Designing a minibinder against a Bacillaceae NMP kinase

The target is a broad-specificity NMP kinase from Bacillaceae.

Target sequence: MNQIYIFSGPCGVGKSTITKMLAENMEKVVLVHGDDIHSMFIGRDQPSWDEQLSIVWQNTLSITRNFLDHGLNIVLDYVVEDELEWFCRELSGYDIELYYVVLRADEDVLVQRLQERGDVDLIDRSLILLRQLQNDPANRPYLYDTTNKSPKEILLELQNRFHEFRL

Starting binder sequence: SEEEMAELIAEIKEYIDELTYEELLEYYEEEGIELSDYALSLFELAENGELDKEEEAMMRLLRRRAYNYMVWEAREAQ

The two are predicted to dock like this:
Amino acid sequence: MNQIYIFSGPCGVGKSTITKMLAENMEKVVLVHGDDIHSMFIGRDQPSWDEQLSIVWQNTLSITRNFLDHGLNIVLDYVVEDELEWFCRELSGYDIELYYVVLRADEDVLVQRLQERGDVDLIDRSLILLRQLQNDPANRPYLYDTTNKSPKEILLELQNRFHEFRL
Amino acid sequence: SEEEMAELIAEIKEYIDELTYEELLEYYEEEGIELSDYALSLFELAENGELDKEEEAMMRLLRRRAYNYMVWEAREAQ
């Protein structure tokens, strides 16, 4: 039985760091960053933003199916808004364990982390997304607070608690 | 206590596993958890006894989400 770990959360919350650390401790796993797929849109006359998001999710699904067909586990690092139910439905024919973690941090910590990265222009969007994700009742059981924790502390705790995040 | 929480979680699992689809829908409504049009259509199909294998898998997902929500509520009450 293969495993898929889905990590959502606003930019600056630590998704890429935590997912890389998790994947490094796993066997037969691939790490998929949705942003890597989205960054493939280069040049003029791109599809609309909404169409790009749809294309990225369709490709993420296709990549996920192909990796599963080869017996690989997946760690997915990408913001999940309304796509989770669709993604799970499209994978319902597979015998897999799905885990969903929504990383959050207090707003002042998130702002500080983005400032330290030089990503000041992302602050407003990150805070809007944070509020959207953490206030959605469907996400409440899957929220994980990173506010006063190092990436190592986060991973150690999550590795003992993944059963609480199972879809 | 951790042992008391584990016993409560086991009781929650047993309770959720025994819910009919109608009772599961009632739980979602009582908790105010919004359901998509697709999820609502699954409950309608279940009333007719006509779920296919994909639809049954999605109903198991909906049951597990209810379980996770109830466990979360139990931990918040500590």

None of these binders has been made or assayed, so every structure and every effect on binding is a prediction.

Round 1 gives the starting binder glutamate in place of Ile9 and serine in place of Thr20. The variant underperforms in silico, with no reliable placement on the target. Neither original residue makes a steady contact with the kinase, so the interface does not explain this. A charge at position 9 might disturb the binder's own fold.

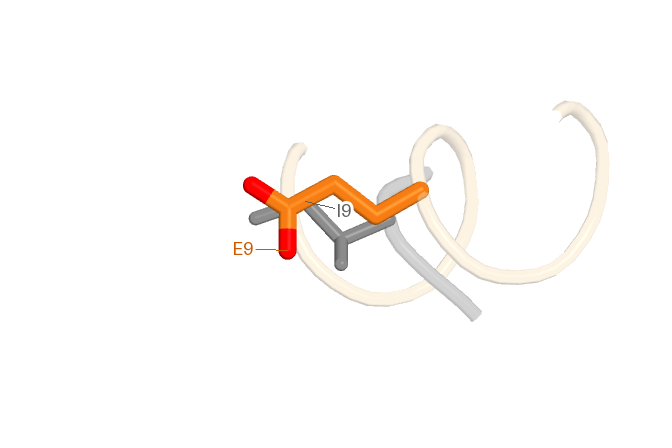
Glutamate in place of Ile9, with the old side chain gray and the new one orange; target residues, blue in these close-ups, are too distant to appear. Each close-up shows one of several predicted models, with close polar atoms joined by dashes; the text follows the consensus of the predictions, so the two can differ.

Round 2 tries aspartate in place of Tyr38, and predicted affinity falls. The tyrosine, in the binder's third helix, rests against target Arg89, while the variant has no dependable bound position. Aspartate could in principle pair with arginine, but it lacks the ring's broad surface and may be repelled by target Glu85.

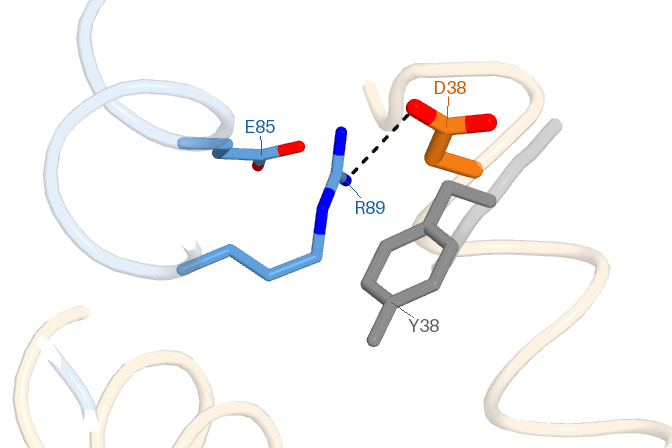
Aspartate in place of Tyr38, with target Glu85 and Arg89.

In round 3, arginine in place of Ala57 and lysine in place of Arg64 are together expected to hurt. Both sit in the binder's fourth helix. Ala57 only grazes target Ser92, whereas Arg64 lies against target Arg166, despite their like charges, and against Leu167, whose backbone it hydrogen bonds. The variant's placement is uncertain, and either swap could be responsible.

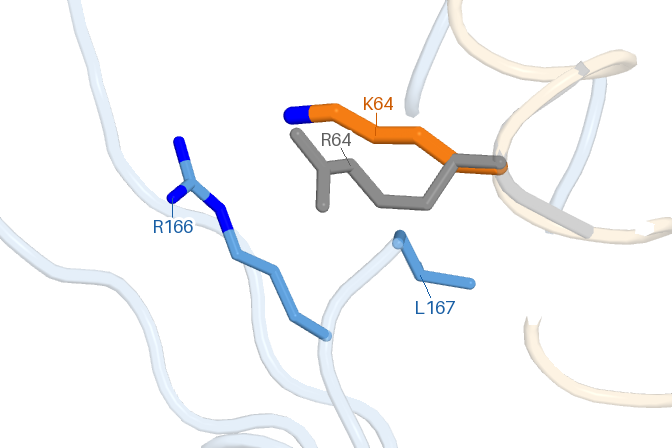
Lysine in place of Arg64, overlaid on the starting complex, with target Arg166 and Leu167.

Round 4 puts arginine in place of Ser36 and is predicted to bind worse. From a binder loop, the serine hydrogen bonds to target Glu85; with arginine, no convincing complex emerges. The opposite charges look attractive, but a long side chain may not fit where a small hydroxyl does.

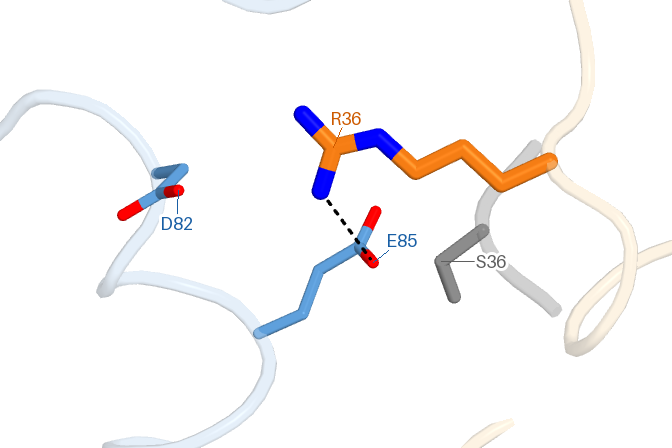
Arginine in place of Ser36, with target Asp82 and Glu85.

Round 5 combines asparagine in place of Tyr38 with phenylalanine in place of Tyr69. The pair is predicted to be harmful and leaves the docking uncertain. Position 38 again gives up the ring that meets target Arg89. Position 69, which lies against target Arg140 and Pro141, keeps its ring but loses its hydroxyl. The two effects cannot be separated.

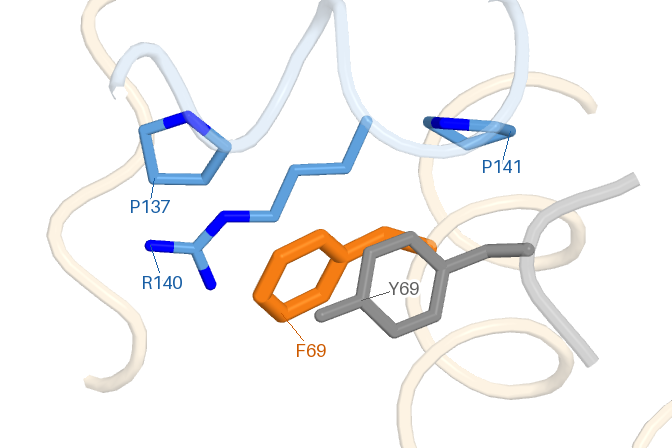
Phenylalanine in place of Tyr69, with target Pro137, Arg140 and Pro141.

With serine in place of Arg75, round 6 underperforms in silico. Near the end of the binder's fourth helix, the arginine forms a salt bridge with target Glu164, and the variant finds no settled position. Serine removes charge and length and is less suited to a helix, so the bridge is only one possible explanation.

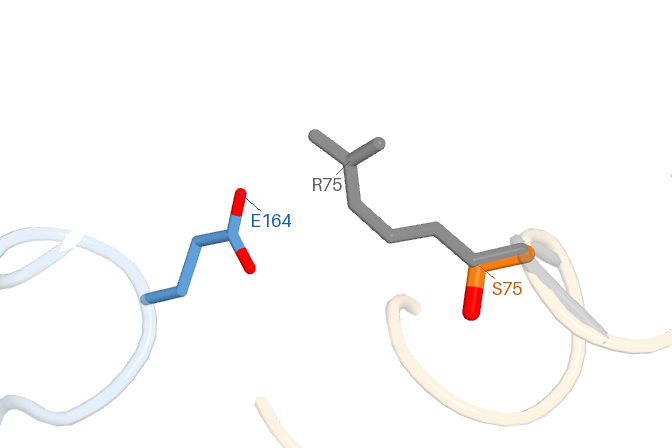
Serine in place of Arg75, overlaid on the starting complex, with target Glu164.

Round 7 brings glycine in place of Tyr38 and proline in place of Arg65. Predicted affinity drops, and no trustworthy complex forms. Glycine leaves no side chain to meet target Arg89. Arg65 only brushes target Leu84, Ala138 and Tyr142, but proline there could kink the binder's fourth helix. Both new residues tend to destabilize helices.

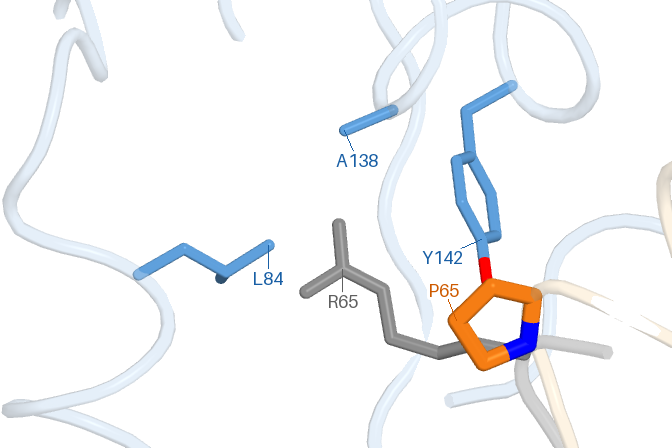
Proline in place of Arg65, overlaid on the starting complex, with target Leu84, Ala138 and Tyr142.

In round 8, threonine in place of Tyr38 is expected to hurt. The ring against target Arg89 is gone, and the binder's placement is again unreliable. Since neutral threonine and charged aspartate are each unfavorable alone, lost surface is a likelier common cause than charge.

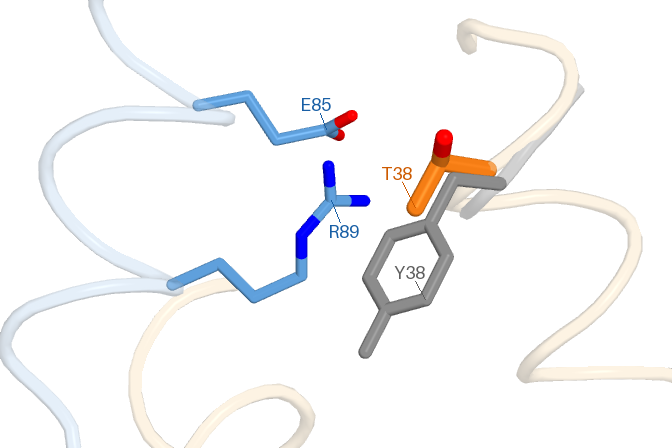
Threonine in place of Tyr38, overlaid on the starting complex, with target Glu85 and Arg89.

Round 9 has leucine in place of Glu54 and lysine in place of Arg65, and predicted affinity stays about level. The old residues touch the target only lightly, Glu54 at Arg89 and Ser92, and the new ones make no steady contact. The binder shifts: Tyr67 hydrogen bonds to target His163, Tyr69 does so to the backbone of target Pro137, and Val71 meets target Glu164. Meanwhile Met58 leaves target Arg89, Leu61 leaves target Cys88, and Arg64 loses its bond to target Leu167. Gains and losses appear to cancel, and the starting design remains the current lead.

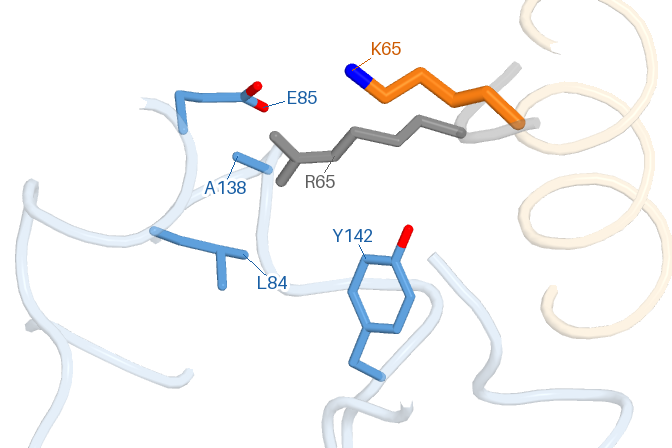
Lysine in place of Arg65, with target Leu84, Glu85, Ala138 and Tyr142.

Round 10 introduces tryptophan in place of Tyr38 and asparagine in place of Glu54. This design is predicted to bind far better and becomes the current lead. Where tyrosine met target Arg89, tryptophan covers Glu85 as well. Asn54 and Met58 of the binder settle against target Ser92, and its Arg65 reaches target Leu167. A larger ring plausibly suits the long, partly nonpolar side chains on this target helix, although the gain belongs to the pair of swaps.

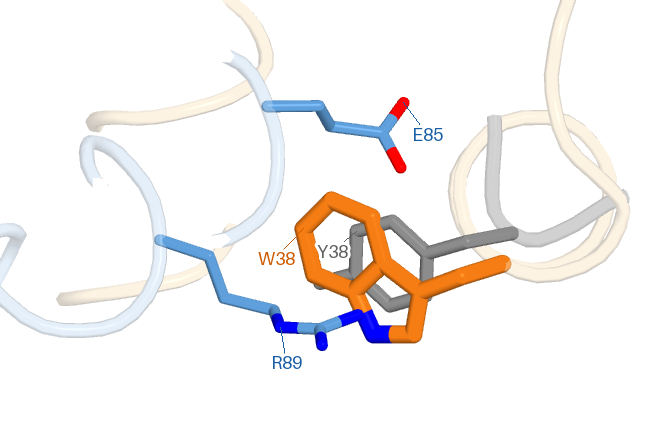
Tryptophan in place of Tyr38, with target Glu85 and Arg89.

Round 11 places methionine in place of Arg65, outperforms the current lead in silico, and is carried forward. The arginine had been hydrogen bonding to the backbone of target Ala138 and leaning on Leu167; methionine only skims target Tyr142 and Leu167. The binder's Asn68 gains packing against target Tyr142, while Asn54 and Met58 draw away from target Ser92. The contacts do not clearly explain the gain, though an uncharged, flexible chain may sit more easily beside these nonpolar groups.

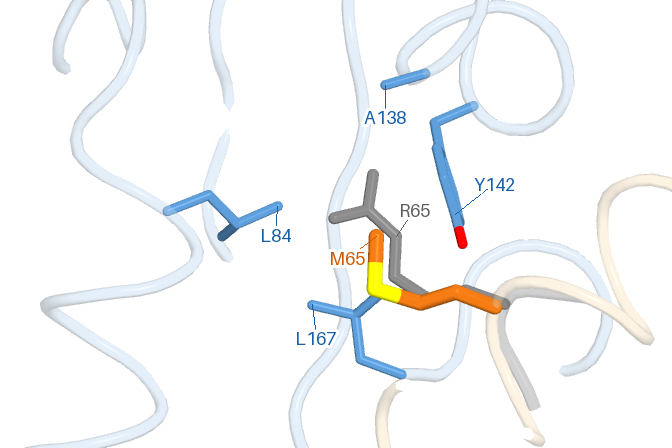
Methionine in place of Arg65, with target Leu84, Ala138, Tyr142 and Leu167.

In round 12, with arginine in place of Met58 and methionine in place of Leu61, predicted affinity falls sharply. In the current lead, Met58 lies on target Cys88 and Arg89, and Leu61 spans target Cys88 and Leu167. The variant cannot be placed with confidence. A positive charge facing Arg89 is a plausible cause, but the changed shape at position 61 may also matter.

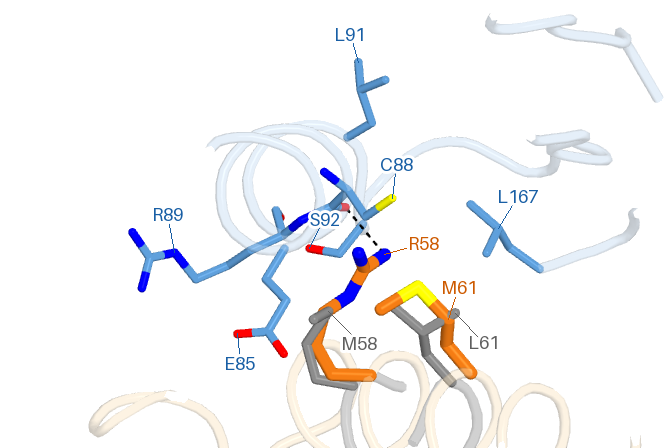
Arginine in place of Met58 and methionine in place of Leu61, with target Glu85, Cys88, Arg89, Leu91, Ser92 and Leu167.

Round 13 tests glutamate in place of Trp72, which is predicted to be very harmful. The tryptophan lies against target Arg140 and Pro141, and without it the docking becomes unreliable. Aromatic rings stack well on proline and arginine, and an opposite charge apparently cannot stand in for that surface.

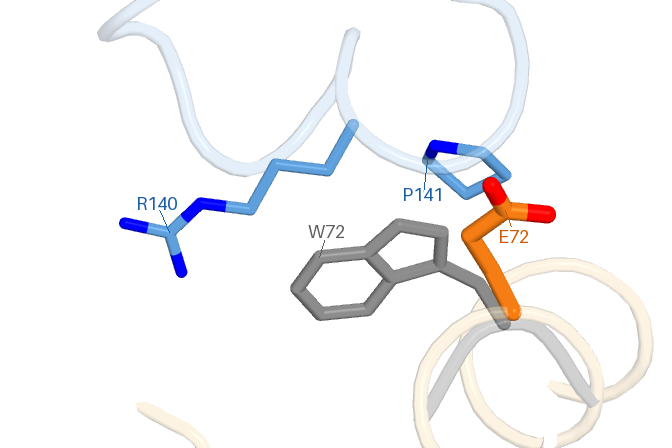
Glutamate in place of Trp72, overlaid on the current lead's complex, with target Arg140 and Pro141.

Round 14 pairs glutamate in place of Met58 with alanine in place of Tyr69, and is predicted to bind far worse. No credible complex remains. Glutamate brings charge to the packing against target Cys88 and Arg89. Alanine removes a ring that rests on target Arg140 and Pro141 and a hydrogen bond to Arg140. Either loss could suffice.

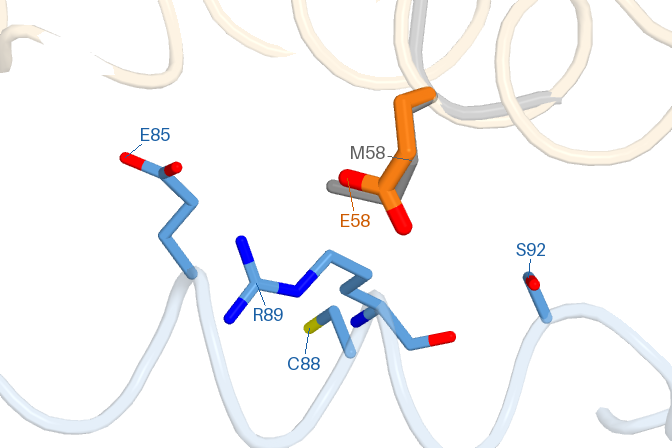
Glutamate in place of Met58, overlaid on the current lead's complex, with target Glu85, Cys88, Arg89 and Ser92.

Round 15 uses methionine in place of Ile16 and glutamate in place of Asn54. The combination is expected to help and becomes the current lead. Position 16 has no steady target contact before or after. Asn54 only grazed target Ser92, whereas the restored glutamate lies against target Arg89, and the binder's Met58 picks up target Glu85. Complementary charge may contribute, but neither swap is tested alone. The reversal also suggests that tryptophan drove the gain in round 10.

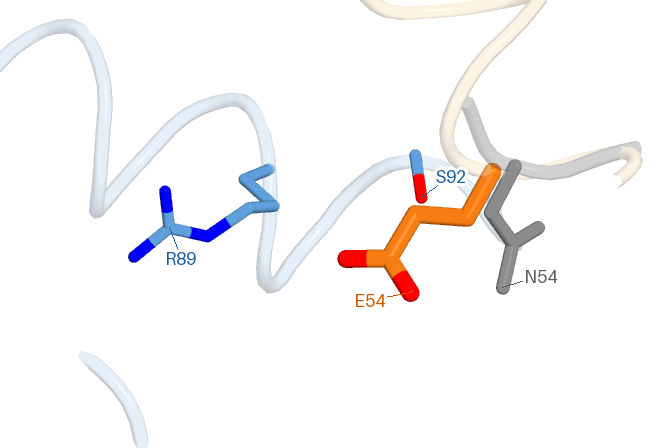
Glutamate in place of Asn54, with target Arg89 and Ser92.

With aspartate in place of Asn68, round 16 underperforms badly in silico. The new residue still touches target Pro141 and Tyr142 and still hydrogen bonds to Tyr142, but the bond to the backbone of target Arg166 disappears. Asparagine's amide can donate a hydrogen bond and aspartate's carboxylate cannot, which probably explains the loss. Nearby target Glu164 may also repel the charge.

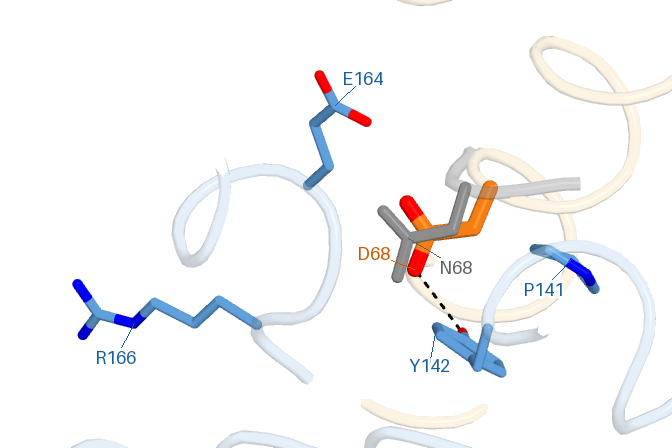
Aspartate in place of Asn68, with target Pro141, Tyr142, Glu164 and Arg166.

In round 17, isoleucine in place of Arg64 is predicted to be harmless, though no improvement, so the current lead stays. Isoleucine keeps the contact with target Leu167 but gives up both packing and a backbone hydrogen bond with target Arg166. Those may matter little, or removing a like charge may offset them.

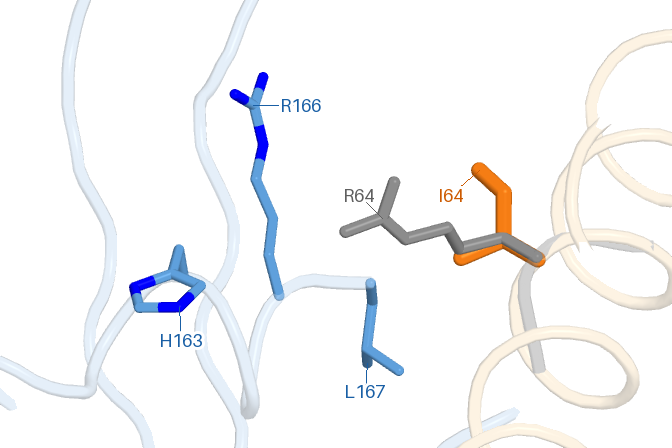
Isoleucine in place of Arg64, with target His163, Arg166 and Leu167.

Round 18 puts lysine in place of Arg64 and leucine in place of Arg75. Predicted affinity hardly moves, and neither swap is kept. Lysine retains the backbone hydrogen bond to target Arg166 and the contact with Leu167. Leucine loses the salt bridge to target Glu164 and makes no steady contact. That bridge therefore looks dispensable here; the penalty in round 6 may reflect serine itself or the earlier design.

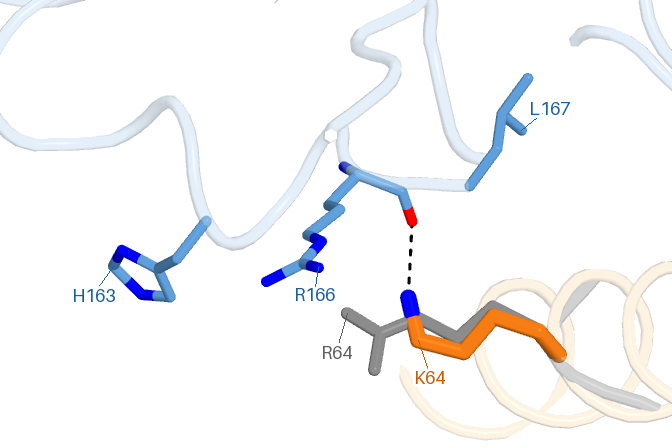
Lysine in place of Arg64, with target His163, Arg166 and Leu167.

The best design overall comes from round 15. It differs from the start by Met16, Trp38 and Met65, is predicted to bind far better, and has a confidently modelled interface.

Final binder sequence: SEEEMAELIAEIKEYMDELTYEELLEYYEEEGIELSDWALSLFELAENGELDKEEEAMMRLLRRMAYNYMVWEAREAQ

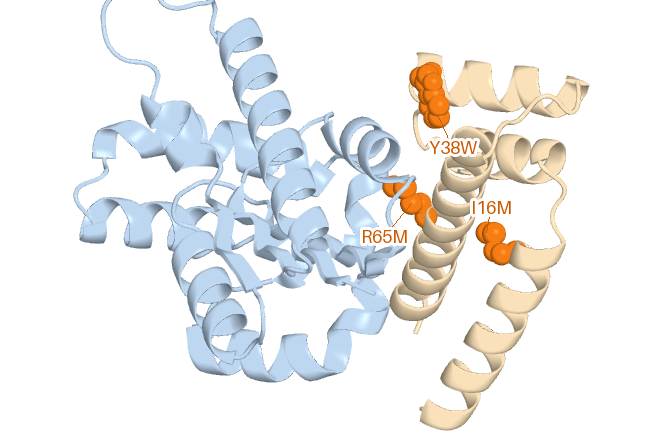
The final complex, with the target pale blue, the binder pale orange and the side chains that differ from the start as orange spheres.

Against the target helix bearing Glu85, Cys88 and Arg89, the predictions favor a large aromatic at binder position 38 and a small hydrogen bonding serine at 36. They also favor keeping nonpolar Met58 and Leu61, with Glu54 alongside, although these positions were only changed in pairs. Against target Arg140, Pro141 and Tyr142, they favor the rings of Tyr69 and Trp72, methionine over arginine at 65, and asparagine at 68, whose amide links target Tyr142 and the Arg166 backbone.

Binder position 64 is more permissive as long as it still meets target Leu167, and the salt bridge from position 75 appears optional in the improved design. The predictions argue against small residues at 38, arginine at 36, aspartate at 68, and probably charge at 58 or proline within the fourth helix. Above all, they disfavor trading an aromatic ring for an acid simply because a target arginine is nearby.